The target is a putative quinol monooxygenase from *Vibrio*, and the binder is an antibody Fv. Residues are numbered sequentially along each chain as shown.

Target sequence: MSNINIIATLHTSAFSKESVRTAMKTVESLSRLEDGCIKYDLYEISEEFKGLPSTGGDFLVIETWKDQESLDRHAKSEHFLNLVSKFNEEELKITVQIINKLK

Starting antibody, heavy and light chains: VH: EVQLQQSGAELVKPGASVKLSCTASGFSITDYQMHWVKQRPEKGLEWIGRIRPEHGETKYDPKFQDKATITADTSSNTAYLQLSSLTSEDTAVYYCAGQEVGGMDYWGQGTTLTVSS VL: DIQMTQSPASLSASVGETVTITCRASGNISIYFAWYQQKQGKSPQLLVYNANKLADGVPSRFSGSGSGTQYSLKINSLQPEDFGSYYCQHSYTTPDTFGGGTKLEIK

The predicted pose of the binder on its target:
């Protein structure tokens, strides 16, 4: 019954990075309009932190969904499937972490 | 109306080169992957490679890496396939196809290439 | 390279029958899977993309299914215009390999 919090990390290639940036701005806007989307915020990962351990990647999305049903609808949405199918494995790889606030 | 119009049939001698064209109307190739596909008589489809005209990156099947060169001209909305050092094995129909997302939505009519000694 | 093994290579069926064509990928290709139809003397046409989504204008008697390494195209209530060749293809990683094709003949 609790909200689902997600960090999604996007790994791109030198050739695909700008195309992915543009596509993700559209996905951000459309995802925010979905029923059950509480938060969907896109970030670029800064190079200024390269001297510290990191997961790597080029972009990051912080997401909050009302419930599993809402997240499942998002995973089947046209804008998400179009993103995934526009770029192959060599151009875009998405890794996902489900996170919970510590008490 | 959306179309991919390919250049006309070619009859060429072994050892020559040829450049085939594929012009899109009704959409911009900059938003697409532009693919080239080979089909020999009574054979299946072989993927040659593709270009993303937005930034010019190409990918090829290794079998065609030294045979084919794919280019695009966004100002004329045209993709090209250049085939070099032609042999009889290059005799085929060559298709261009446009893919925005999960599949090749648009196909040209095909260009017949005959390599005759 | 990921190889696509398509079966059967040829198939004869009567109008009104239901047929199924299959493809196996040599590695996991997720949703990066499509079906194409090619009628005699014509260019290929997209039937199914993202494994199970019908392209625009494709009749609902066609359906795609599968995930991972196993994919199927089902044609319900076969019509005379459905005969021709069918090809699967993945687009997961380069090269974007086609299956060997299935020639569907109407009896």
């Amino acid at each position: 019954m609790s909200n689902i919090n997600i960090i999604a990390t996007l790994h791109t290639s030198a050739f695909s990075k700008e195309s992915v940036r543009t596509a993700m701005k559209t996905v951000e806007s459309l995802s925010r309009l979905e029923d059950g989307c509480i938060k969907y915020d896109l970030y670029e990962i800064s190079e200024e932190f390269k001297g510290l351990p990191s997961t790597g990647g080029d972009f990051l999305v912080i997401e909050t969904w009302k419930d599993q049903e809402s997240l499942d609808r998002h995973a089947k949405s046209e804008h998400f499937l179009n993103l995934v199918s526009k770029f192959n494995e060599e151009e875009l790889k998405i890794t996902v972490q489900i996170i919970n606030k510590l008490k | 109306e959306v179309q991919l119009q390919q250049s006309g049939a070619e009859l060429v001698k072994p050892g020559a080169s040829v450049k085939l064209s594929c012009t899109a109307s009704g959409f911009s190739i900059t938003d697409y992957q532009m693919h080239w596909v080979k089909q020999r008589p009574e054979k299946g489809l072989e993927w040659i490679g593709r270009i993303r005209p937005e930034h010019g990156e190409t990918k090829y099947d290794p079998k065609f890496q030294d045979k084919a060169t794919i280019t695009a001209d966004t100002s004329s909305n045209t993709a090209y396939l250049q085939l070099s050092s032609l042999t009889s094995e290059d005799t085929a129909v060559y298709y261009c196809a446009g893919q925005e997302v999960g599949g090749m939505d648009y196909w040209g009519q095909g260009t017949t290439l005959t390599v005759s000694s | 390279d990921i190889q696509m093994t398509q079966s059967p290579a040829s198939l004869s069926a009567s109008v009104g029958e239901t047929v199924t064509i299959t493809c196996r990928a040599s590695g996991n290709i997720s949703i990066y899977f499509a079906w194409y139809q090619q009628k005699q003397g014509k260019s290929p046409q997209l039937l199914v993309y993202n494994a199970n989504k019908l392209a625009d204008g494709v009749p609902s008697r066609f359906s795609g299914s599968g995930s991972g390494t196993q994919y199927s195209l089902k044609i319900n209530s076969l019509q005379p215009e459905d005969f021709g060749s069918y090809y699967c293809q993945h687009s997961y990683t380069t090269p974007d390999t086609f299956g060997g094709g299935t020639k569907l003949e109407i009896k």

Every structure here is a computed model, and every effect on binding is a calculated estimate that no experiment has tested.

We start in CDR-H2 of the heavy chain with the mutation R52V. In the template, heavy-chain Arg52 forms a salt bridge with target Glu91, and its side chain hydrogen-bonds to the backbone of target Lys86. Binding with R52V is predicted to worsen by a wide margin, so the template is unchanged. No reliable placement of the variant on the target emerges, so new contacts cannot be read. A likely reason is that valine, small and uncharged, can replace neither interaction.

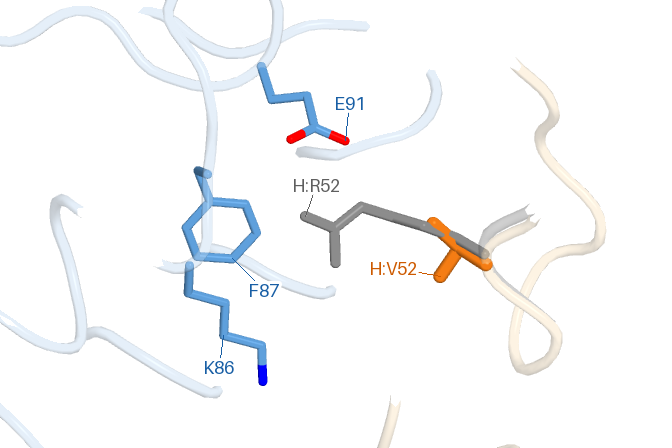
Close-up of heavy-chain R52V laid onto the earlier design's pose, with the old side chain in gray, the new one in orange, and target Lys86, Phe87 and Glu91 in blue. Only one of the repeated predictions is pictured each time, with dashes for its possible hydrogen bonds; a bond that most other predictions lack is treated as absent in the text.

The next mutation, E54R, is in the same loop. Heavy-chain Glu54 hydrogen-bonds to target Ser19. The effect of E54R on target engagement is a large predicted reduction relative to the template, which we keep. Again the variant has no dependable modelled pose. Arginine is longer and reverses the charge, and probably does not fit the role glutamate plays beside this serine.

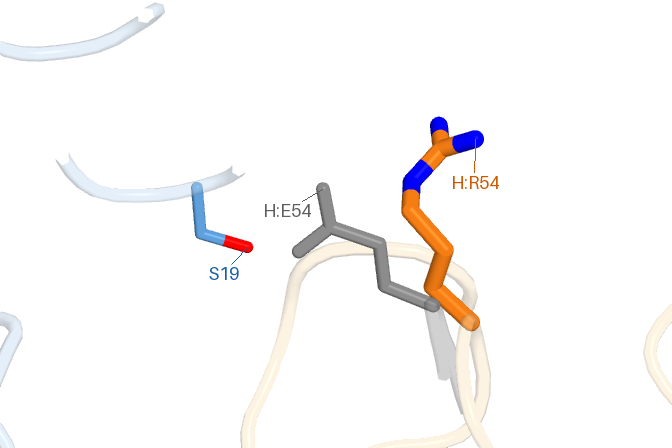
Close-up of heavy-chain E54R, with target Ser19 shown.

Now we move to CDR-H3 and the mutation Q99R. Heavy-chain Gln99 has no steady contact with the target. Set against the template, the Q99R variant is predicted to be the superior binder, and it becomes the new template. The Arg99 side chain now hydrogen-bonds to the backbone of target Ser85. The longer, charged side chain probably helps by adding a polar contact where there was none.

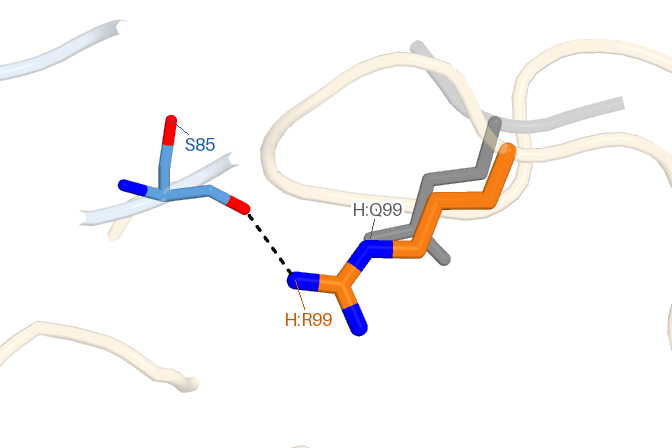
Close-up of heavy-chain Q99R, with target Ser85 shown.

Back at position 52, the mutation is R52K, which keeps the positive charge. In the current template, heavy-chain Arg52 packs against target Glu91 as well as forming the salt bridge with it, and still hydrogen-bonds to the Lys86 backbone. The interaction made by the R52K variant is predicted to lose a great deal of strength against the template, so the mutation is dropped. No trustworthy pose is available to show what Lys52 does. Positive charge alone seems not to be enough; arginine's larger charged group may be better able to serve both target residues.

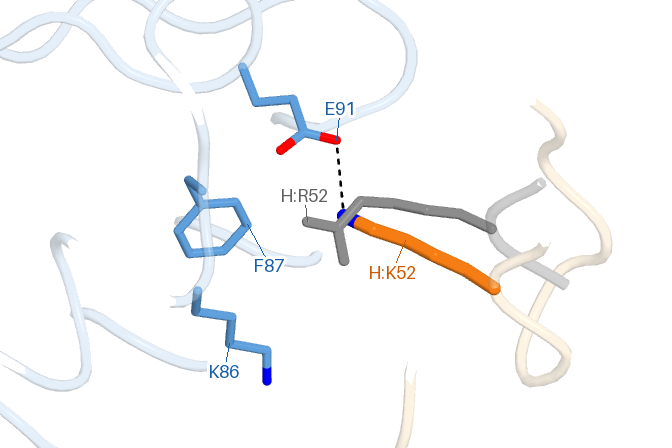
Close-up of heavy-chain R52K, with target Lys86, Phe87 and Glu91 shown.

Position 54 returns with E54Y, an aromatic side chain in place of an acidic one. Heavy-chain Glu54 still holds its hydrogen bond to target Ser19. Binding with E54Y is predicted to worsen, and the template stands. Tyr54 makes only slight contact with target Glu18 and Ser19, and the hydrogen bond is gone. Losing that polar contact is the simplest explanation.

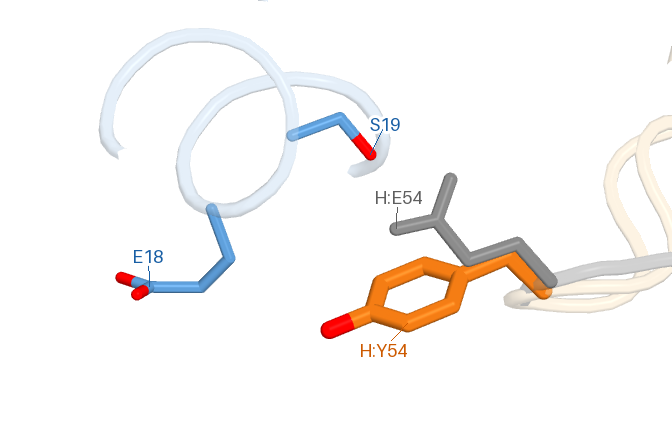
Close-up of heavy-chain E54Y, with target Glu18 and Ser19 shown.

We turn to the light chain and the CDR-L3 mutation S91D. Light-chain Ser91 makes only marginal contact with target Asn88. Relative to the template, the S91D variant shows reduced predicted engagement, and the mutation is not kept. Asp91 has the same marginal contact. Elsewhere, light-chain Asn50 gains a hydrogen bond to target Ser85, while heavy-chain Val101 no longer packs against target Lys86. These mixed changes do not settle the matter, though a new negative charge near target residues Glu89 to Glu91 may be unfavorable.

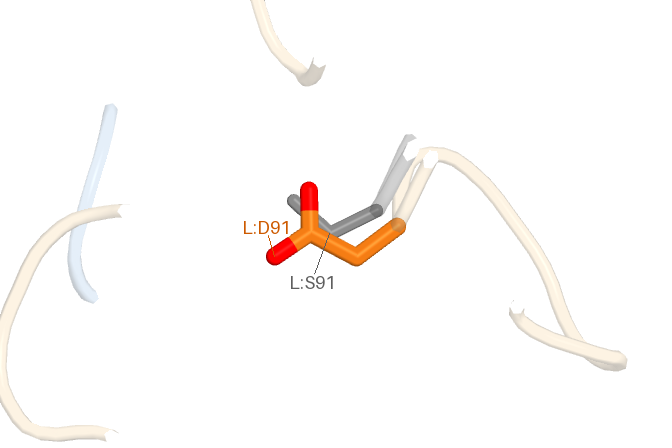
Close-up of light-chain S91D, where no target residue is close enough to be drawn.

The next mutation is T94H, also in CDR-L3. Light-chain Thr94 hydrogen-bonds to target Glu90 through both its backbone and its side chain. When the T94H variant is set against the template, its predicted binding is inferior, and the template is retained. His94 hydrogen-bonds to and packs against target Asn88 instead. Heavy-chain Lys59 gains a salt bridge with Glu90, but light-chain Thr93 stops packing there. The new contacts apparently do not make up for the lost ones, perhaps because the bulkier histidine cannot sit as threonine does.

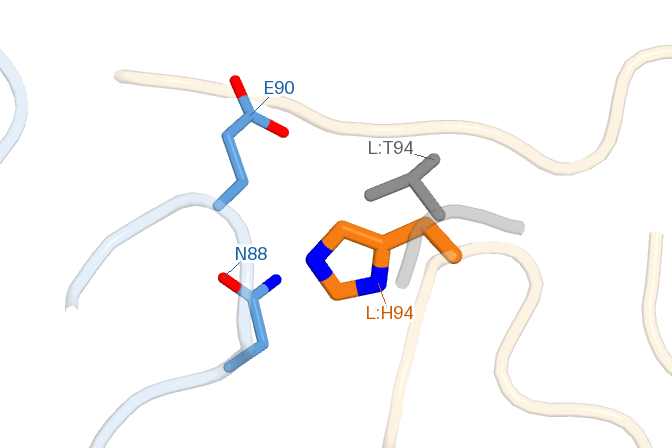
Close-up of light-chain T94H, with target Asn88 and Glu90 shown.

R52G takes the side chain away from heavy-chain position 52 altogether. Arg52 still has its salt bridge and packing with target Glu91 and its hydrogen bond to the Lys86 backbone. The interaction made by the R52G variant is expected to be far weaker than the template's, so arginine stays. The pose is too uncertain to read for contacts. Glycine has no side chain with which to make any of these interactions, which probably accounts for the loss.

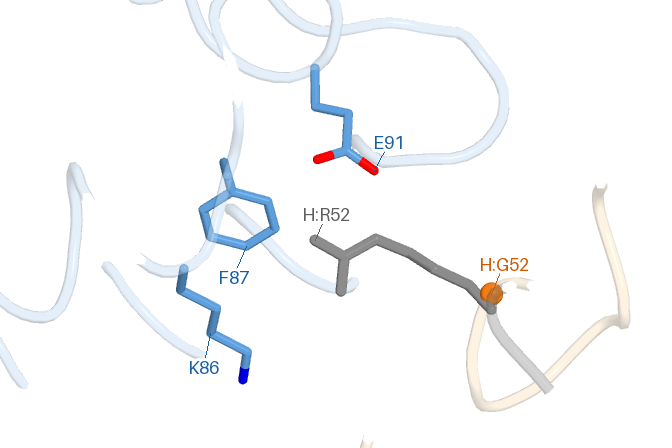
Close-up of heavy-chain R52G laid onto the earlier design's pose, with target Lys86, Phe87 and Glu91 shown.

In CDR-L3, the mutation is now T93R. Light-chain Thr93 packs against target Glu89 and Glu90. Binding with T93R is predicted to improve, and the variant becomes the template. Arg93 packs against Glu90 alone, so the gain does not come from touching more residues. A positive charge near acidic target residues is a plausible cause, although no salt bridge appears in the model.

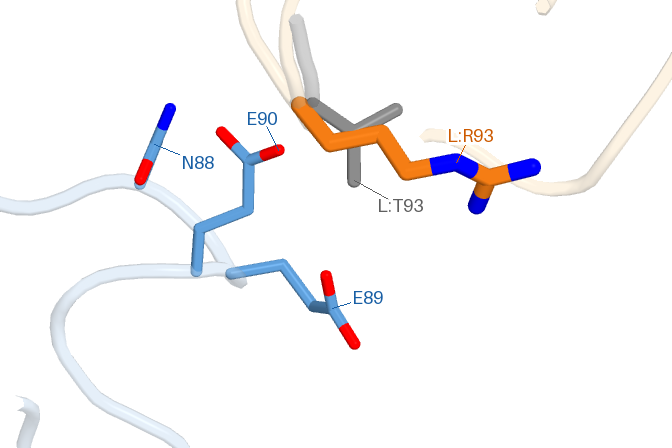
Close-up of light-chain T93R, with target Asn88, Glu89 and Glu90 shown.

S28T is a small change in CDR-H1. Heavy-chain Ser28 has no steady contact with the target. Predicted target engagement with S28T is comparable to that of the template, which we leave as it is. Thr28 makes no steady contact either. Both residues are small and polar, so a neutral result is unsurprising.

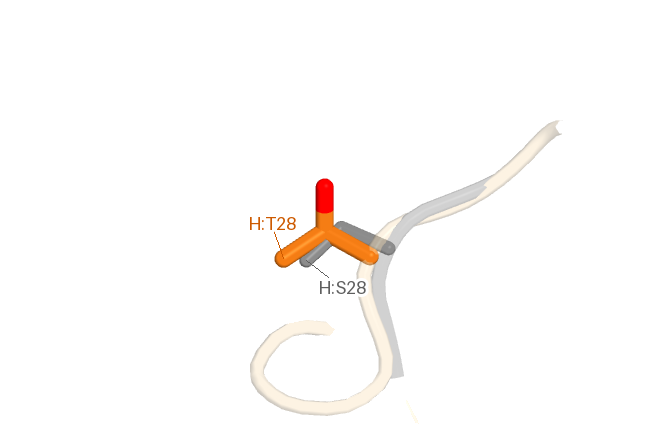
Close-up of heavy-chain S28T, where no target residue is close enough to be drawn.

Next is E57L in CDR-H2. Heavy-chain Glu57 packs against target Phe15 but also lies close to target Glu91, which has the same negative charge. Set against the template, the E57L variant is predicted to be much inferior, and the template remains. This is worth a pause, because leucine removes the like charge and could in principle pack against phenylalanine. With no reliable pose, the contacts cannot explain the result; losing a polar side chain may be part of it.

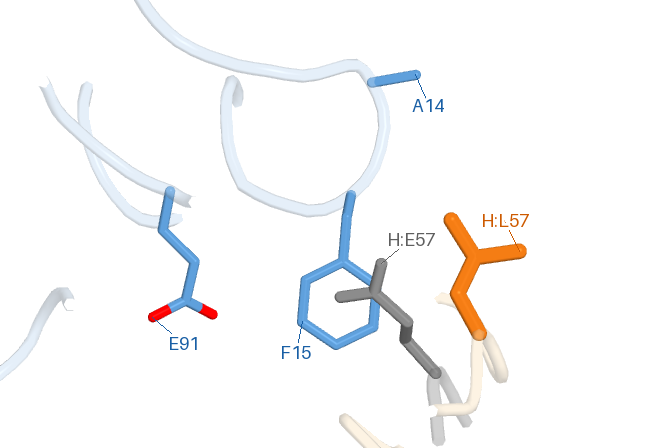
Close-up of heavy-chain E57L, with target Ala14, Phe15 and Glu91 shown.

R52Q puts a polar, uncharged side chain at heavy-chain position 52. The arginine there still pairs with and packs against target Glu91 and hydrogen-bonds to the Lys86 backbone. The interaction made by the R52Q variant is predicted to lose much of its strength against the template, and the mutation is discarded. The model gives no firm pose. Glutamine can form hydrogen bonds but not a salt bridge, so polarity without charge also seems insufficient.

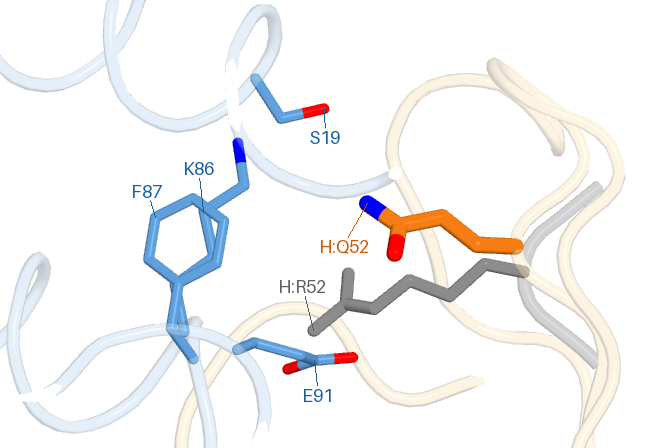
Close-up of heavy-chain R52Q, with target Ser19, Lys86, Phe87 and Glu91 shown.

In CDR-L2 the mutation is N52E. Light-chain Asn52 has no steady contact with the target. Binding with N52E is predicted to hold at about the same level, and the template does not change. Glu52 makes no steady contact either, which fits a position with little direct part in the interface.

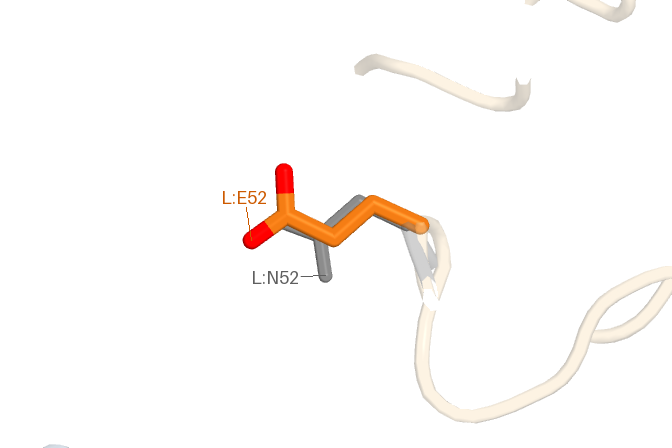
Close-up of light-chain N52E, where no target residue is close enough to be drawn.

E57P brings proline to heavy-chain position 57, where glutamate packs against target Phe15 and sits near Glu91. The effect of E57P on predicted engagement is a large reduction relative to the template, which is kept. Pro57 still packs against Phe15, but its neighbors suffer: Arg52 no longer packs against Glu91, Glu54 loses its hydrogen bond to Ser19, and His55 loses its hydrogen bond to the Phe15 backbone. Proline's rigid ring may be disturbing the loop.

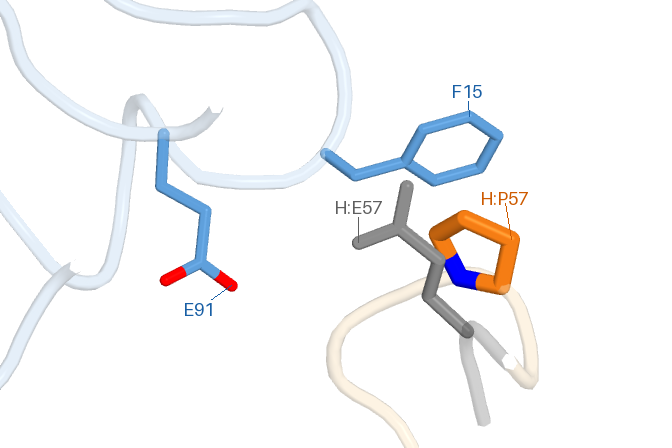
Close-up of heavy-chain E57P, with target Phe15 and Glu91 shown.

The CDR-L1 mutation S30G follows. Light-chain Ser30 has no steady contact with the target. Measured against the template, the S30G variant has superior predicted binding, and it is carried forward. Gly30 does not touch the target steadily either. The new contacts lie elsewhere: heavy-chain Val101 packs against target Asn82, and light-chain Asn50 hydrogen-bonds to target Ser85. Any benefit is therefore probably indirect, perhaps through glycine's greater flexibility.

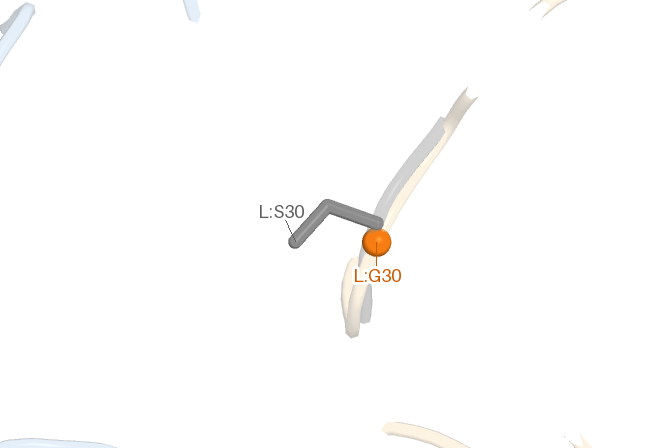
Close-up of light-chain S30G, where no target residue is close enough to be drawn.

N52E is now tried again, this time with Gly30 in the template. Light-chain Asn52 still has no steady target contact. The interaction made by the N52E variant is predicted to keep the template's strength, with no meaningful difference, and asparagine stays. Glu52 again makes no steady contact, so the changed background does not appear to give this position a role.

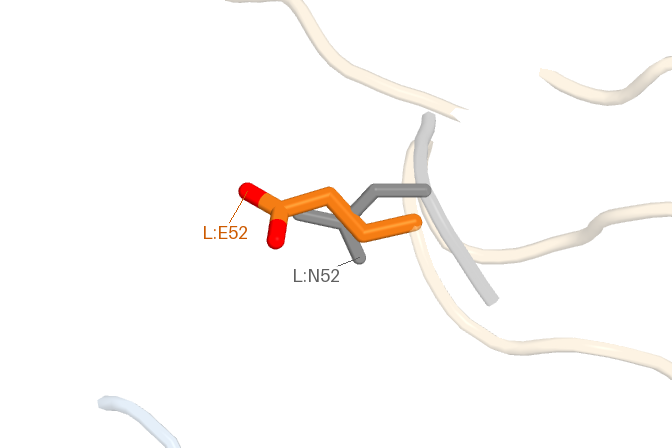
Close-up of light-chain N52E in the later template, where no target residue is close enough to be drawn.

Y32A cuts back a large aromatic side chain in CDR-L1. Light-chain Tyr32 hydrogen-bonds to the backbone of target Val84 and packs against Val84 and Asn88. Binding with Y32A is nonetheless predicted to hold at about the same level, and the template keeps its tyrosine. Ala32 has no steady target contact. The lost contacts would suggest a penalty, and nothing in the model explains why none appears. A contact that can be seen is not always one that counts.

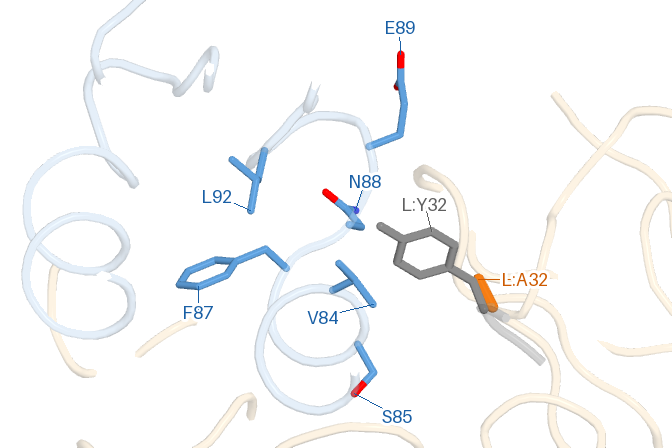
Close-up of light-chain Y32A, with target Val84, Ser85, Phe87, Asn88, Glu89 and Leu92 shown.

Finally, E57Q keeps much of glutamate's size and polarity but removes its charge. Heavy-chain Glu57 packs against target Phe15, with the like charge of Glu91 nearby. Predicted engagement with E57Q is comparable to the template's, so glutamate remains. Gln57 also packs against Phe15. Relieving the charge clash brings no clear gain, which suggests that the clash costs little here.

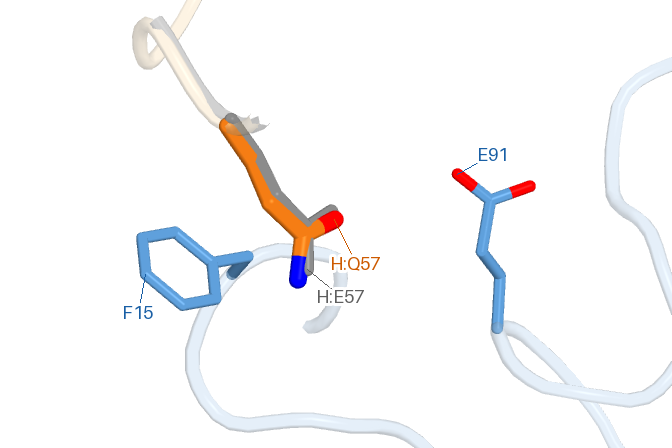
Close-up of heavy-chain E57Q, with target Phe15 and Glu91 shown.

The best design overall is the template as it now stands, carrying heavy-chain Q99R with light-chain T93R and S30G. It is predicted to bind far better than the starting antibody.

Final design, heavy and light chains: VH: EVQLQQSGAELVKPGASVKLSCTASGFSITDYQMHWVKQRPEKGLEWIGRIRPEHGETKYDPKFQDKATITADTSSNTAYLQLSSLTSEDTAVYYCAGREVGGMDYWGQGTTLTVSS VL: DIQMTQSPASLSASVGETVTITCRASGNIGIYFAWYQQKQGKSPQLLVYNANKLADGVPSRFSGSGSGTQYSLKINSLQPEDFGSYYCQHSYRTPDTFGGGTKLEIK

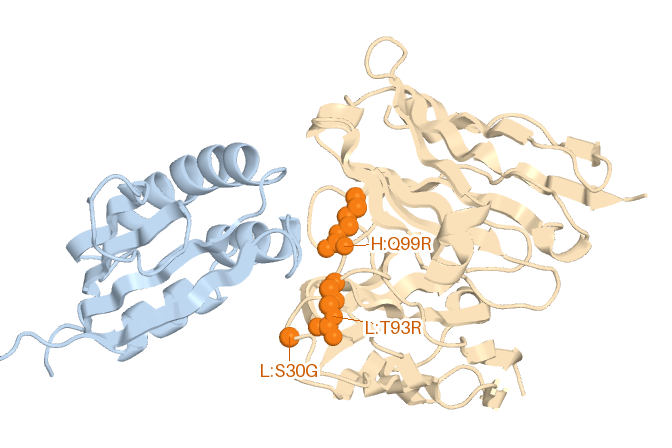
The whole final complex, with the target in pale blue, the binder in pale orange, and the side chains that differ from the start as orange spheres.

What, then, does this target want from a binder? The predictions favor arginine at heavy-chain position 52, facing target Glu91 and Lys86: valine, glycine, glutamine and even lysine all fare far worse. At heavy-chain position 54, keep glutamate for its contact with Ser19, and avoid arginine especially. At heavy-chain position 57, beside Phe15, a polar side chain of glutamate's size is favored; glutamine serves about as well, while leucine and proline are strongly disfavored.

Arginine is favored at heavy-chain position 99, where it reaches the Ser85 backbone, and at light-chain position 93, next to Glu90. Threonine is preferred to histidine at light-chain position 94, and adding a negative charge at light-chain position 91 is best avoided. Glycine at light-chain position 30 is favored, though the reason is less certain.

Heavy-chain position 28 and light-chain position 52 tolerate the changes tried, and light-chain Tyr32 appears dispensable despite its contacts. The broader lesson is to protect the arginine and glutamates of CDR-H2, and to place positive charge where it can meet the target's acidic stretch, Glu89 to Glu91.